Student: I have a nanobody and its target, a carrier domain-containing protein from Actinomycetes.

The target sequence is MERAPVNRDEVLQEIHQIAKEFAASSGRTVNENSQNFLDAYGFTSLDALEFLLLLEERFGVTFEDEDLTEDTLTSEDRLAEYVVERLG

The starting nanobody is QVQLVETGGGLVQPGGSLKLSCAASGSTSGIKLWGWYRQAPGKQRELVATMLGEIPGDSEDSVKGRFTISRDNAKNTVYLQMNSLKPEDTAVYYCNALRRRGGRSDYWGQGTQVTVSS

Computed backbone of the complex, before any changes:
């Protein structure tokens, strides 16, 4: 069984690293005026879906469709909180 | 297996409004990305608007500010509110749902005709 990080800061760092690597492969442009971190990385909706699937694989969690909200996806911080809550 | 059925199309005058519905039946588990596409005669199918979970995503530049995607979680239904309609919005509108678990699966409805004409 893969050892999942239980530390919120470690989860946040892994999320950030995955987003950074994914954005680099997609030719991202960072928009510091964005209200949503997915927009800040310049992700299309398909990019965002693939990013979330990478997170599911990395952490062994599932993002429920109804939990993909503006609140959950407002920042990497909030996303990390969601992931930590799902790690059991 | 997911089936998508679009409704709400029709004939409308320029400047008018329509609201399209896409009802999903079957298992929608694992679907996170919903979309509306359109195809006018002689043109390629083009993206109109997407929704990731409950968050509106991409939209085509020519419809920004006029078209709004939304959903009703209780009814497994995704909507497209179309305002300030123009003749160039005339097309067949298709609903799309994307499941990525266990391999890529794209689901499409059969489409609903929208005609904007005097």
């Amino acid at each position: 069984m893969e050892r999942a990080p239980v530390n919120r800061d470690e989860v946040l760092q892994e999320i950030h690293q995955i987003a950074k690597e994914f954005a680099a492969s997609s030719g991202r442009t960072v928009n510091e005026n964005s209200q949503n971190f997915l927009d800040a990385y310049g992700f299309t909706s398909l990019d965002a879906l693939e990013f979330l699937l990478l997170l599911e694989e990395r952490f062994g969690v599932t993002f429920e469709d109804e939990d993909l909200t503006e609140d959950t996806l407002t920042s990497e911080d909030r996303l990390a909180e969601y992931v930590v809550e799902r790690l059991g | 297996q997911v089936q998508l059925v679009e409704t709400g199309g029709g004939l409308v005058q320029p400047g008018g409004s329509l609201k399209l519905s896409c009802a999903a039946s079957g298992s929608t588990s694992g679907i996170k990305l919903w979309g509306w596409y359109r195809q006018a005669p002689g043109k390629q199918r083009e993206l109109v608007a997407t929704m990731l979970g409950e968050i509106p995503g991409d939209s085509e530049d020519s419809v920004k500010g006029r078209f709004t995607i939304s959903r009703d979680n209780a009814k497994n239904t995704v909507y497209l509110q179309m305002n300030s309609l123009k003749p160039e919005d005339t097309a067949v509108y298709y609903c799309n749902a994307l499941r990525r678990r266990g391999g890529r699966s794209d689901y499409w409805g059969q489409g609903t005709q929208v005609t904007v004409s005097s």

With each chain numbered sequentially, how does this design sit?

Tutor: All structures and binding outcomes here come from computation, not measurement. The binder leans mostly on CDR2. Its Thr50 and Asp58 hydrogen-bond to target Ser45, its Leu52 and Ile55 cover a largely hydrophobic patch around target Leu68, and its Glu54 pairs with that leucine backbone to backbone. Binder Lys32, Leu33 and Leu98 gather around target Leu49. Salt bridges join binder Lys32 to target Glu56, and framework Arg71 to target Asp65.

Student: What happens to binding when the binder carries glycine 57 to methionine?

Tutor: Binding probably improves. This CDR2 glycine only grazes target Ser45, while methionine packs against it, plausibly filling unused space. Binder Asp58 loses its packing on target Thr44, but the variant becomes the current lead.

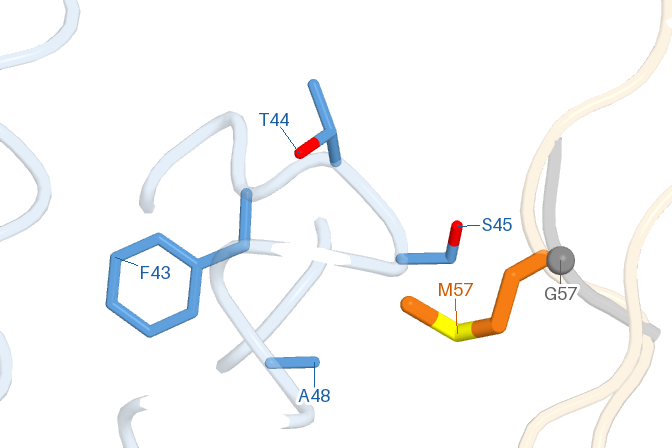
Glycine 57 to methionine near target Phe43, Thr44, Ser45 and Ala48, with the old side chain gray, the new one orange and target residues blue. Dashes in these pictures mark polar contacts in a single prediction; some don't hold up in repeat predictions, and the text doesn't count them.

Student: How would you describe the impact of threonine 50 to tryptophan?

Tutor: Strongly negative, most likely. The small threonine hydrogen-bonds to target Ser45, and with tryptophan no reliable complex emerges. A large, rigid ring may not fit there.

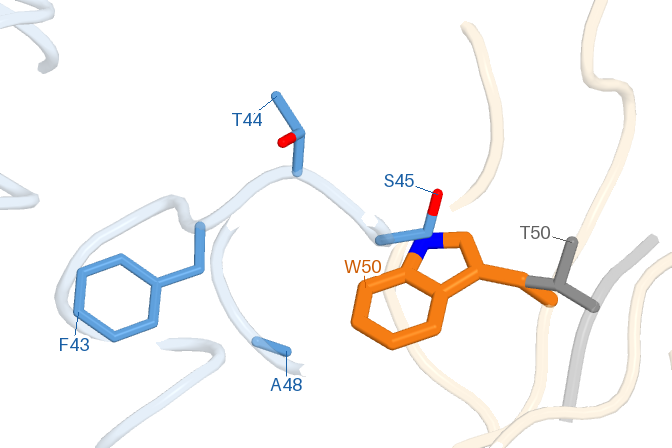
Threonine 50 to tryptophan beside target Thr44, Ser45 and Ala48.

Student: How does binding shift, if at all, with isoleucine 55 to phenylalanine?

Tutor: It isn't predicted to shift. Both side chains cover target Thr69, Glu70 and Leu73, and the ring trades target Leu68 for Thr74. Binder Leu52 and Arg101 also gain contacts, without a net benefit, so Ile55 stays.

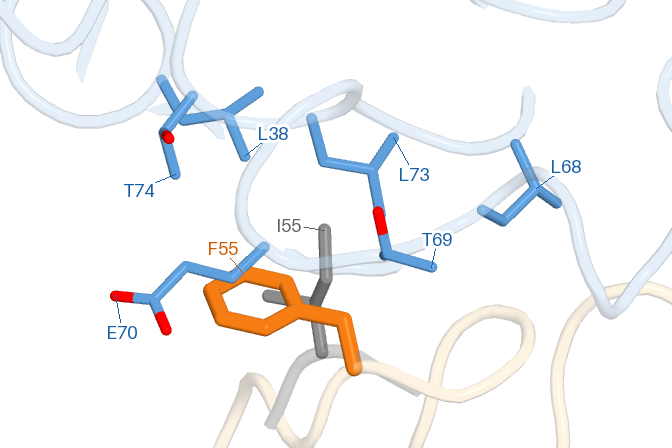
Isoleucine 55 to phenylalanine among target Leu68, Thr69, Glu70, Leu73 and Thr74.

Student: Does isoleucine 55 to alanine, with methionine 57 to aspartate, weaken or strengthen binding?

Tutor: It weakens predicted binding greatly, leaving no credible pose. Alanine is probably too short to cover target Leu68 and Leu73, and aspartate brings a negative charge where methionine packs on Ser45 of an already acidic target. Either edit could be responsible.

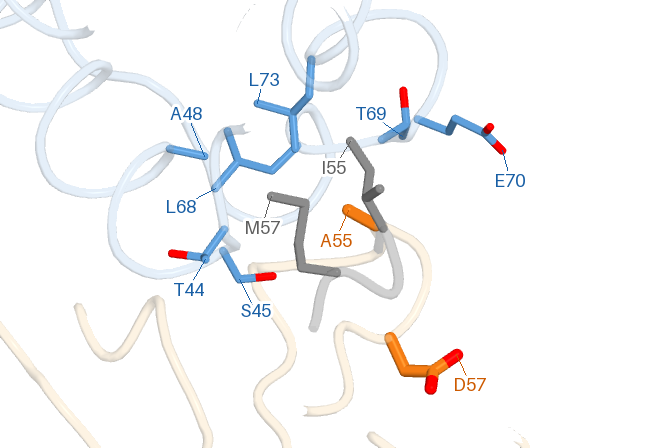
Isoleucine 55 to alanine and methionine 57 to aspartate, with target Ser45, Leu68 and Leu73.

Student: What happens with threonine 50 to arginine?

Tutor: Binding probably stays level, so the lead keeps threonine. Arginine preserves the hydrogen bond to target Ser45 and adds packing on Leu46. A long side chain can apparently fit here if it bends, which tryptophan's ring cannot do.

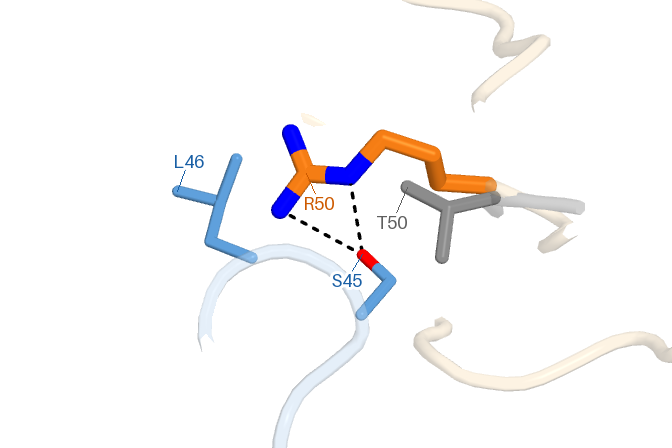
Threonine 50 to arginine beside target Ser45 and Leu46.

Student: What is the impact of glutamate 54 to methionine?

Tutor: Negligible, most likely. Methionine retains the backbone hydrogen bond to target Leu68 and the packing on Thr69. It also reaches target Glu66, but that earns it no place in the lead.

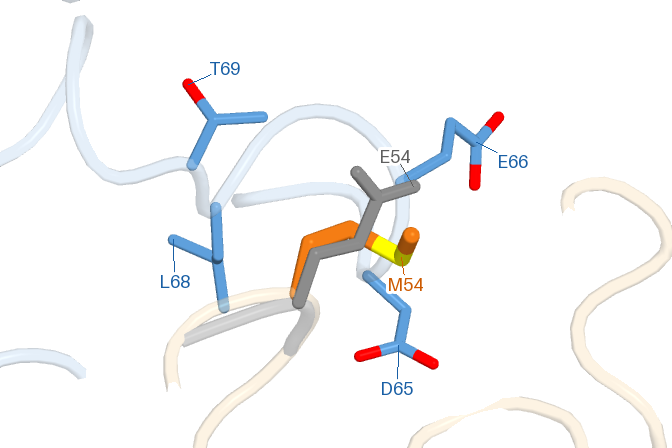
Glutamate 54 to methionine near target Glu66, Leu68 and Thr69.

Student: Does binding shift with lysine 32 to glycine plus arginine 99 to lysine?

Tutor: No shift is expected. In CDR1, glycine gives up lysine's salt bridge to target Glu56 and its packing on Leu49, Phe63 and Leu68, but its backbone bonds to target Asp65. Binder Gly30 bonds to target Glu64 and binder Ile31 settles on target Leu49 and Leu53, perhaps offsetting those losses and some lost bonds to Ser45. Position 99 in CDR3 has little contact either way. Neither edit is kept.

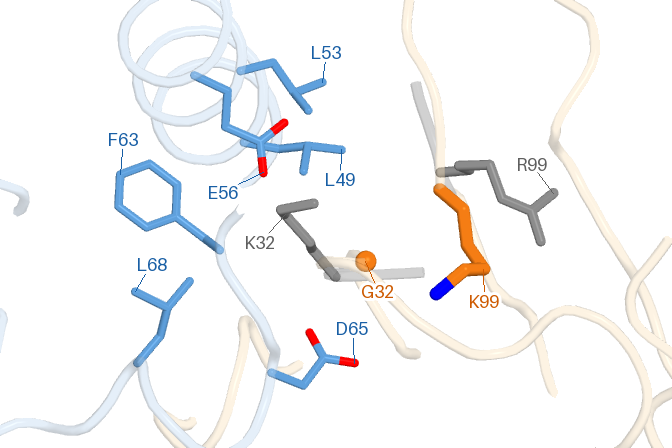
Lysine 32 to glycine and arginine 99 to lysine, with target Leu49, Leu53, Glu56, Phe63 and Asp65.

Student: Does glutamate 54 to serine weaken or strengthen binding?

Tutor: Neither; predicted binding is steady, and the lead is unchanged. Packing on target Thr69 goes, but the backbone bond to Leu68 remains. That bond needs no particular side chain, which may explain why glutamate, methionine and serine fare alike.

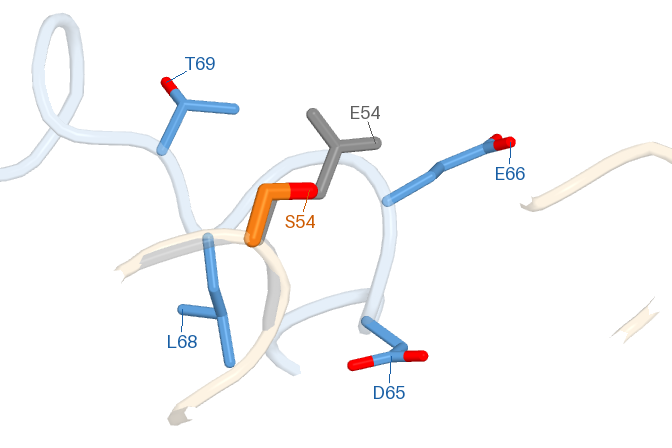
Glutamate 54 to serine near target Asp65, Leu68 and Thr69.

Student: What happens when the binder carries leucine 52 to phenylalanine and glutamate 54 to histidine?

Tutor: Binding probably improves. In the lead, binder Leu52 packs only on the target's own Leu52, whereas phenylalanine also spans target Ala48, Leu49 and Leu73. Histidine keeps the backbone bond to target Leu68 and bonds to both the side chain and backbone of target Asp65, a partner glutamate would tend to repel. This variant alone can't divide the credit, and both edits enter the current lead.

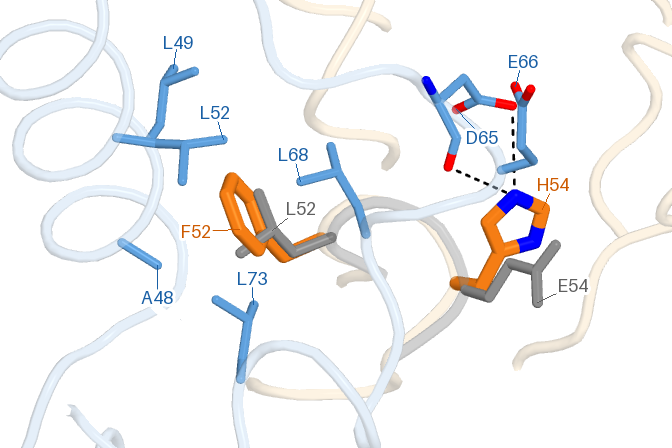
Leucine 52 to phenylalanine and glutamate 54 to histidine, with target Ala48, Leu49, Leu52, Asp65 and Leu73.

Student: How would you describe phenylalanine 52 to leucine together with arginine 100 to valine?

Tutor: Its effect on binding is most likely negligible. Leucine loses the ring's reach to target Leu73. In CDR3, valine rests on target Leu49 and Leu53, which arginine only skims. A loss and a gain may be cancelling, and the pair isn't kept.

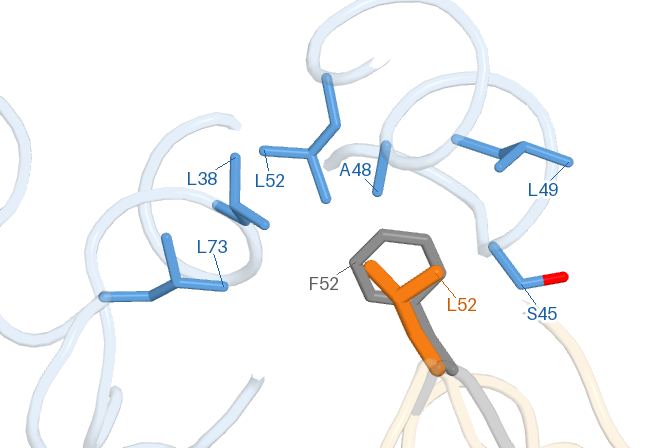
Phenylalanine 52 to leucine among target Ala48, Leu49, Leu52 and Leu73.

Student: How does binding shift with leucine 33 to phenylalanine and aspartate 58 to leucine?

Tutor: It is predicted to shift sharply downward. Phenylalanine touches target Ser45 and Leu46, as Leu33 does. But leucine at 58 cannot make aspartate's hydrogen bonds to Ser45 and drops out of steady contact, while binder His54 loosens its hold on target Asp65. The lost bonds are a plausible cause, though both edits may contribute.

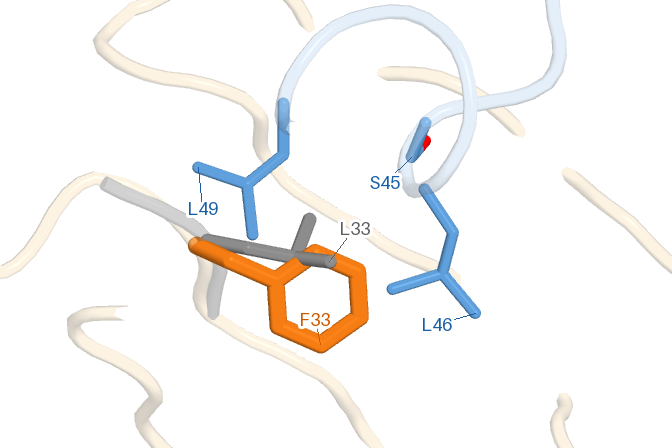
Leucine 33 to phenylalanine beside target Ser45, Leu46 and Leu49.

Student: Does phenylalanine 52 to leucine, with glycine 53 to phenylalanine, weaken or strengthen binding?

Tutor: It weakens it, the predictions say. Leucine loses touch with target Leu52. The new ring at 53 lies on target Phe63, Glu64, Asp65 and Leu68, where glycine has scant contact, yet binder His54 loses its backbone bond to Leu68. The bulk may be prying the loop away, although neither edit is isolated.

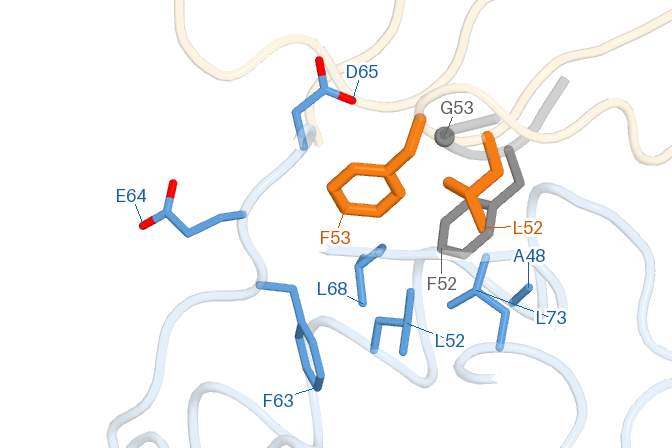
Phenylalanine 52 to leucine and glycine 53 to phenylalanine, with target Leu52, Phe63, Asp65 and Leu68.

Student: What happens with phenylalanine 52 to tryptophan?

Tutor: Binding probably deteriorates badly, with no dependable pose. Phenylalanine sits among target Ala48, Leu49, Leu52 and Leu73, and tryptophan's double ring is presumably more than that hollow can hold.

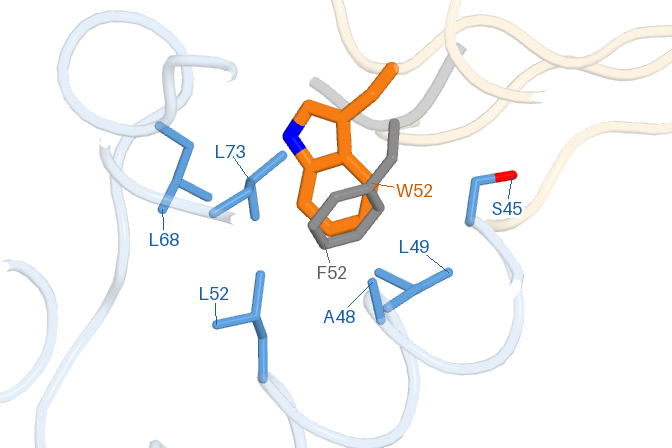
Phenylalanine 52 to tryptophan among target Ala48, Leu49, Leu52 and Leu73.

Student: What is the impact of phenylalanine 52 to isoleucine plus isoleucine 55 to valine?

Tutor: Negligible, most likely. Isoleucine at 52 keeps only target Ala48 and Leu49, valine keeps only target Thr69 and Glu70, and binder His54 loses some contact with target Asp65. The contacts don't explain why this thinner interface holds up. The lead stands.

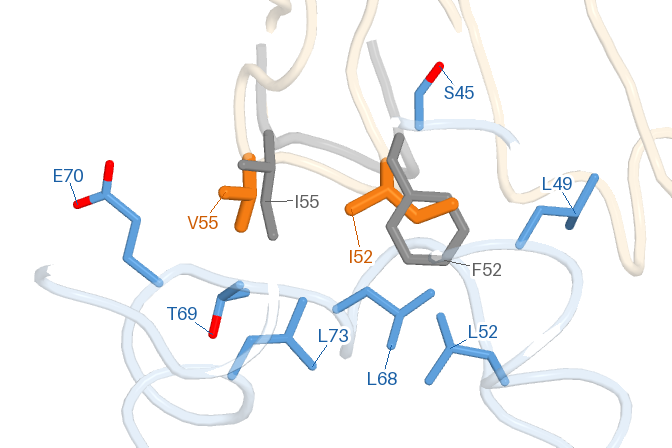
Phenylalanine 52 to isoleucine and isoleucine 55 to valine, with target Leu49, Leu52, Thr69, Glu70 and Leu73.

Student: How does binding shift, if at all, with leucine 98 to asparagine?

Tutor: It isn't expected to move. Either side chain at this CDR3 position packs on target Leu49, suggesting that the contact needn't be strongly hydrophobic. Leu98 stays.

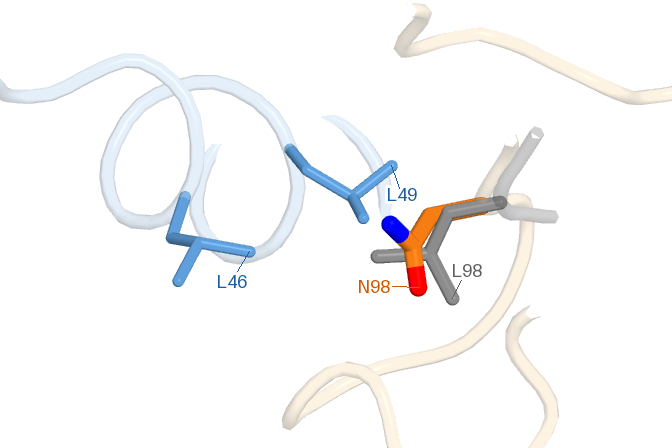
Leucine 98 to asparagine near target Leu46 and Leu49.

Student: Does arginine 100 to valine, on its own, weaken or strengthen binding?

Tutor: It strengthens predicted binding and joins the current lead. Valine again covers target Leu49 and Leu53, nonpolar partners that should suit it better than arginine. Binder Arg104 gains a salt bridge to target Glu50, while binder Lys32 loses its bridge to target Glu56. Since the same edit gives no gain alongside leucine at 52, phenylalanine appears to be the better residue there.

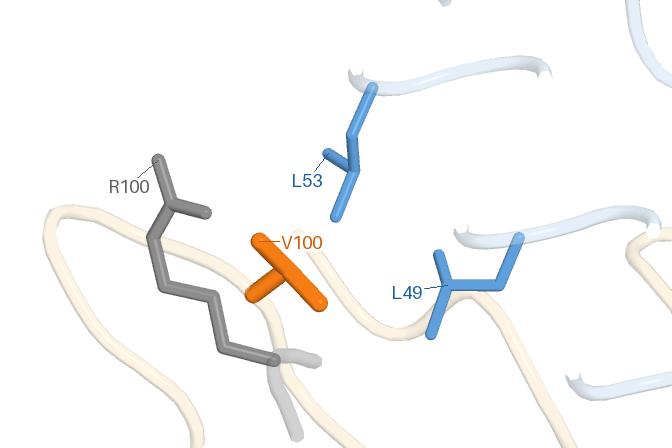
Arginine 100 to valine beside target Leu49 and Leu53, with the old binder laid onto the new pose.

Student: What happens when the binder carries phenylalanine 52 to tyrosine and glycine 53 to glutamate?

Tutor: Binding probably deteriorates severely, and no trustworthy complex forms. Tyrosine would push a hydroxyl toward the target leucines that surround phenylalanine, and glutamate would put a negative charge near target Asp65, where glycine takes almost no room. Either could be the trouble.

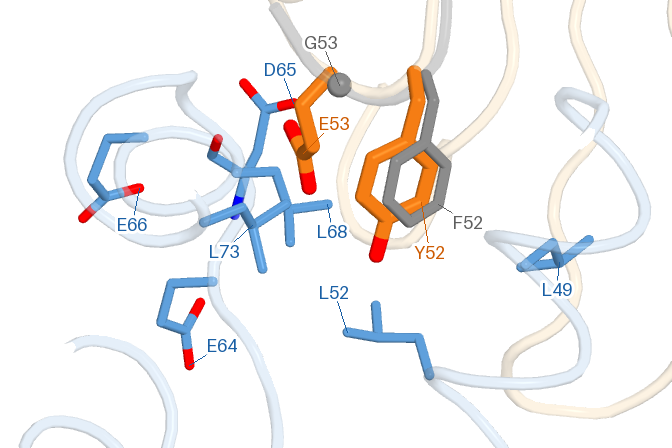
Phenylalanine 52 to tyrosine and glycine 53 to glutamate near target Leu49, Leu52, Asp65 and Leu68, with the variant laid onto the earlier design's pose.

Student: How would you describe the impact of leucine 33 to phenylalanine alone?

Tutor: Negative, most likely. The ring still meets target Ser45 and Leu46 but misses Leu49, and binder Leu98 loses that leucine too. Gains elsewhere don't compensate, so the ring may be disturbing the fit around target Leu49.

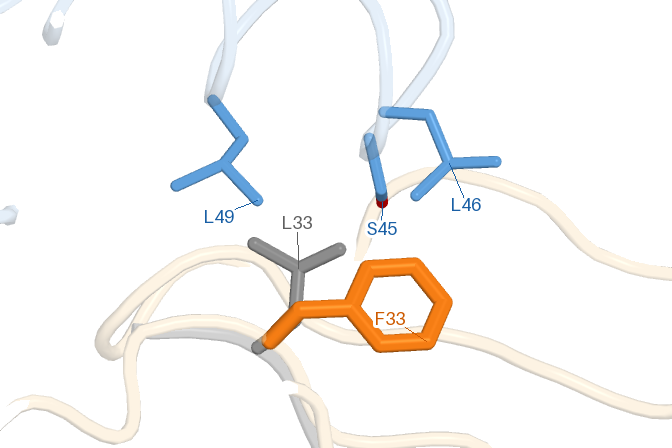
Leucine 33 to phenylalanine next to target Ser45, Leu46 and Leu49.

Student: How does binding shift with aspartate 58 to tryptophan?

Tutor: It shifts downward in the prediction. Aspartate packs on target Thr44 and Ser45 and bonds to the serine's side chain and backbone, whereas tryptophan finds no lasting contact. Ser45 begins a helix, where exposed backbone amides often welcome a carboxylate, which could explain why neither tryptophan nor leucine takes over the role.

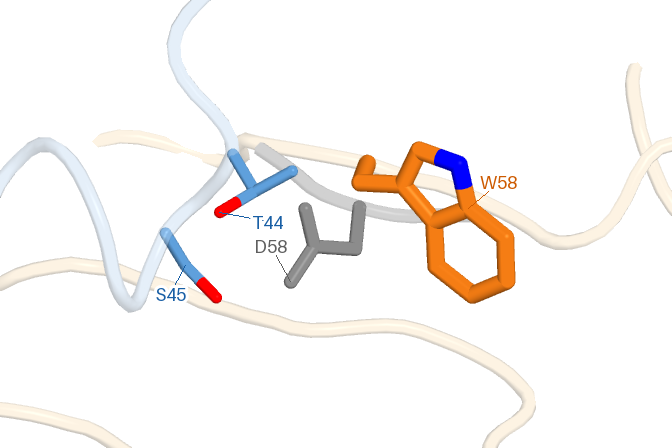
Aspartate 58 to tryptophan beside target Thr44 and Ser45.

Student: Which design comes out best overall?

Tutor: The one carrying glycine 57 to methionine, leucine 52 to phenylalanine, glutamate 54 to histidine and arginine 100 to valine. It is predicted to bind far better than the start, though confidence in its interface is only moderate.

Its sequence is QVQLVETGGGLVQPGGSLKLSCAASGSTSGIKLWGWYRQAPGKQRELVATMFGHIPMDSEDSVKGRFTISRDNAKNTVYLQMNSLKPEDTAVYYCNALRVRGGRSDYWGQGTQVTVSS

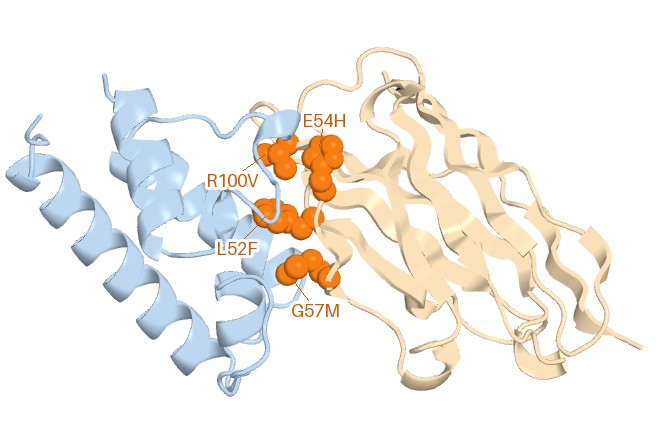
The whole final complex, with the target pale blue, the binder pale orange and side chains that differ from the start as orange spheres.

Student: So what does this target want from a binder?

Tutor: The predictions favor well-fitted hydrophobic side chains around a few polar anchors. Binder Phe52 fills the hollow of target Ala48, Leu49, Leu52, Leu68 and Leu73, with Ile55 beside it. Met57 ends up against target Leu38, Phe43 and Ser45, while Leu33 and Val100 cover target Leu49. For anchors, they favor Asp58 and a hydrogen-bonding residue at 50 facing target Ser45, plus the backbone bond from 54 to target Leu68. Histidine there also reaches target Asp65, though its own contribution is never isolated.

Binder positions 32, 54, 55 and 98 tolerate some change. The predictions disfavor tryptophan at 50, 52 or 58 and phenylalanine at 33. On evidence from paired edits only, they also caution against replacing Gly53, putting tyrosine at 52 or leucine at 58, and combining alanine at 55 with aspartate at 57. Extra bulk seems to pay only where there is room and the anchors stay in place.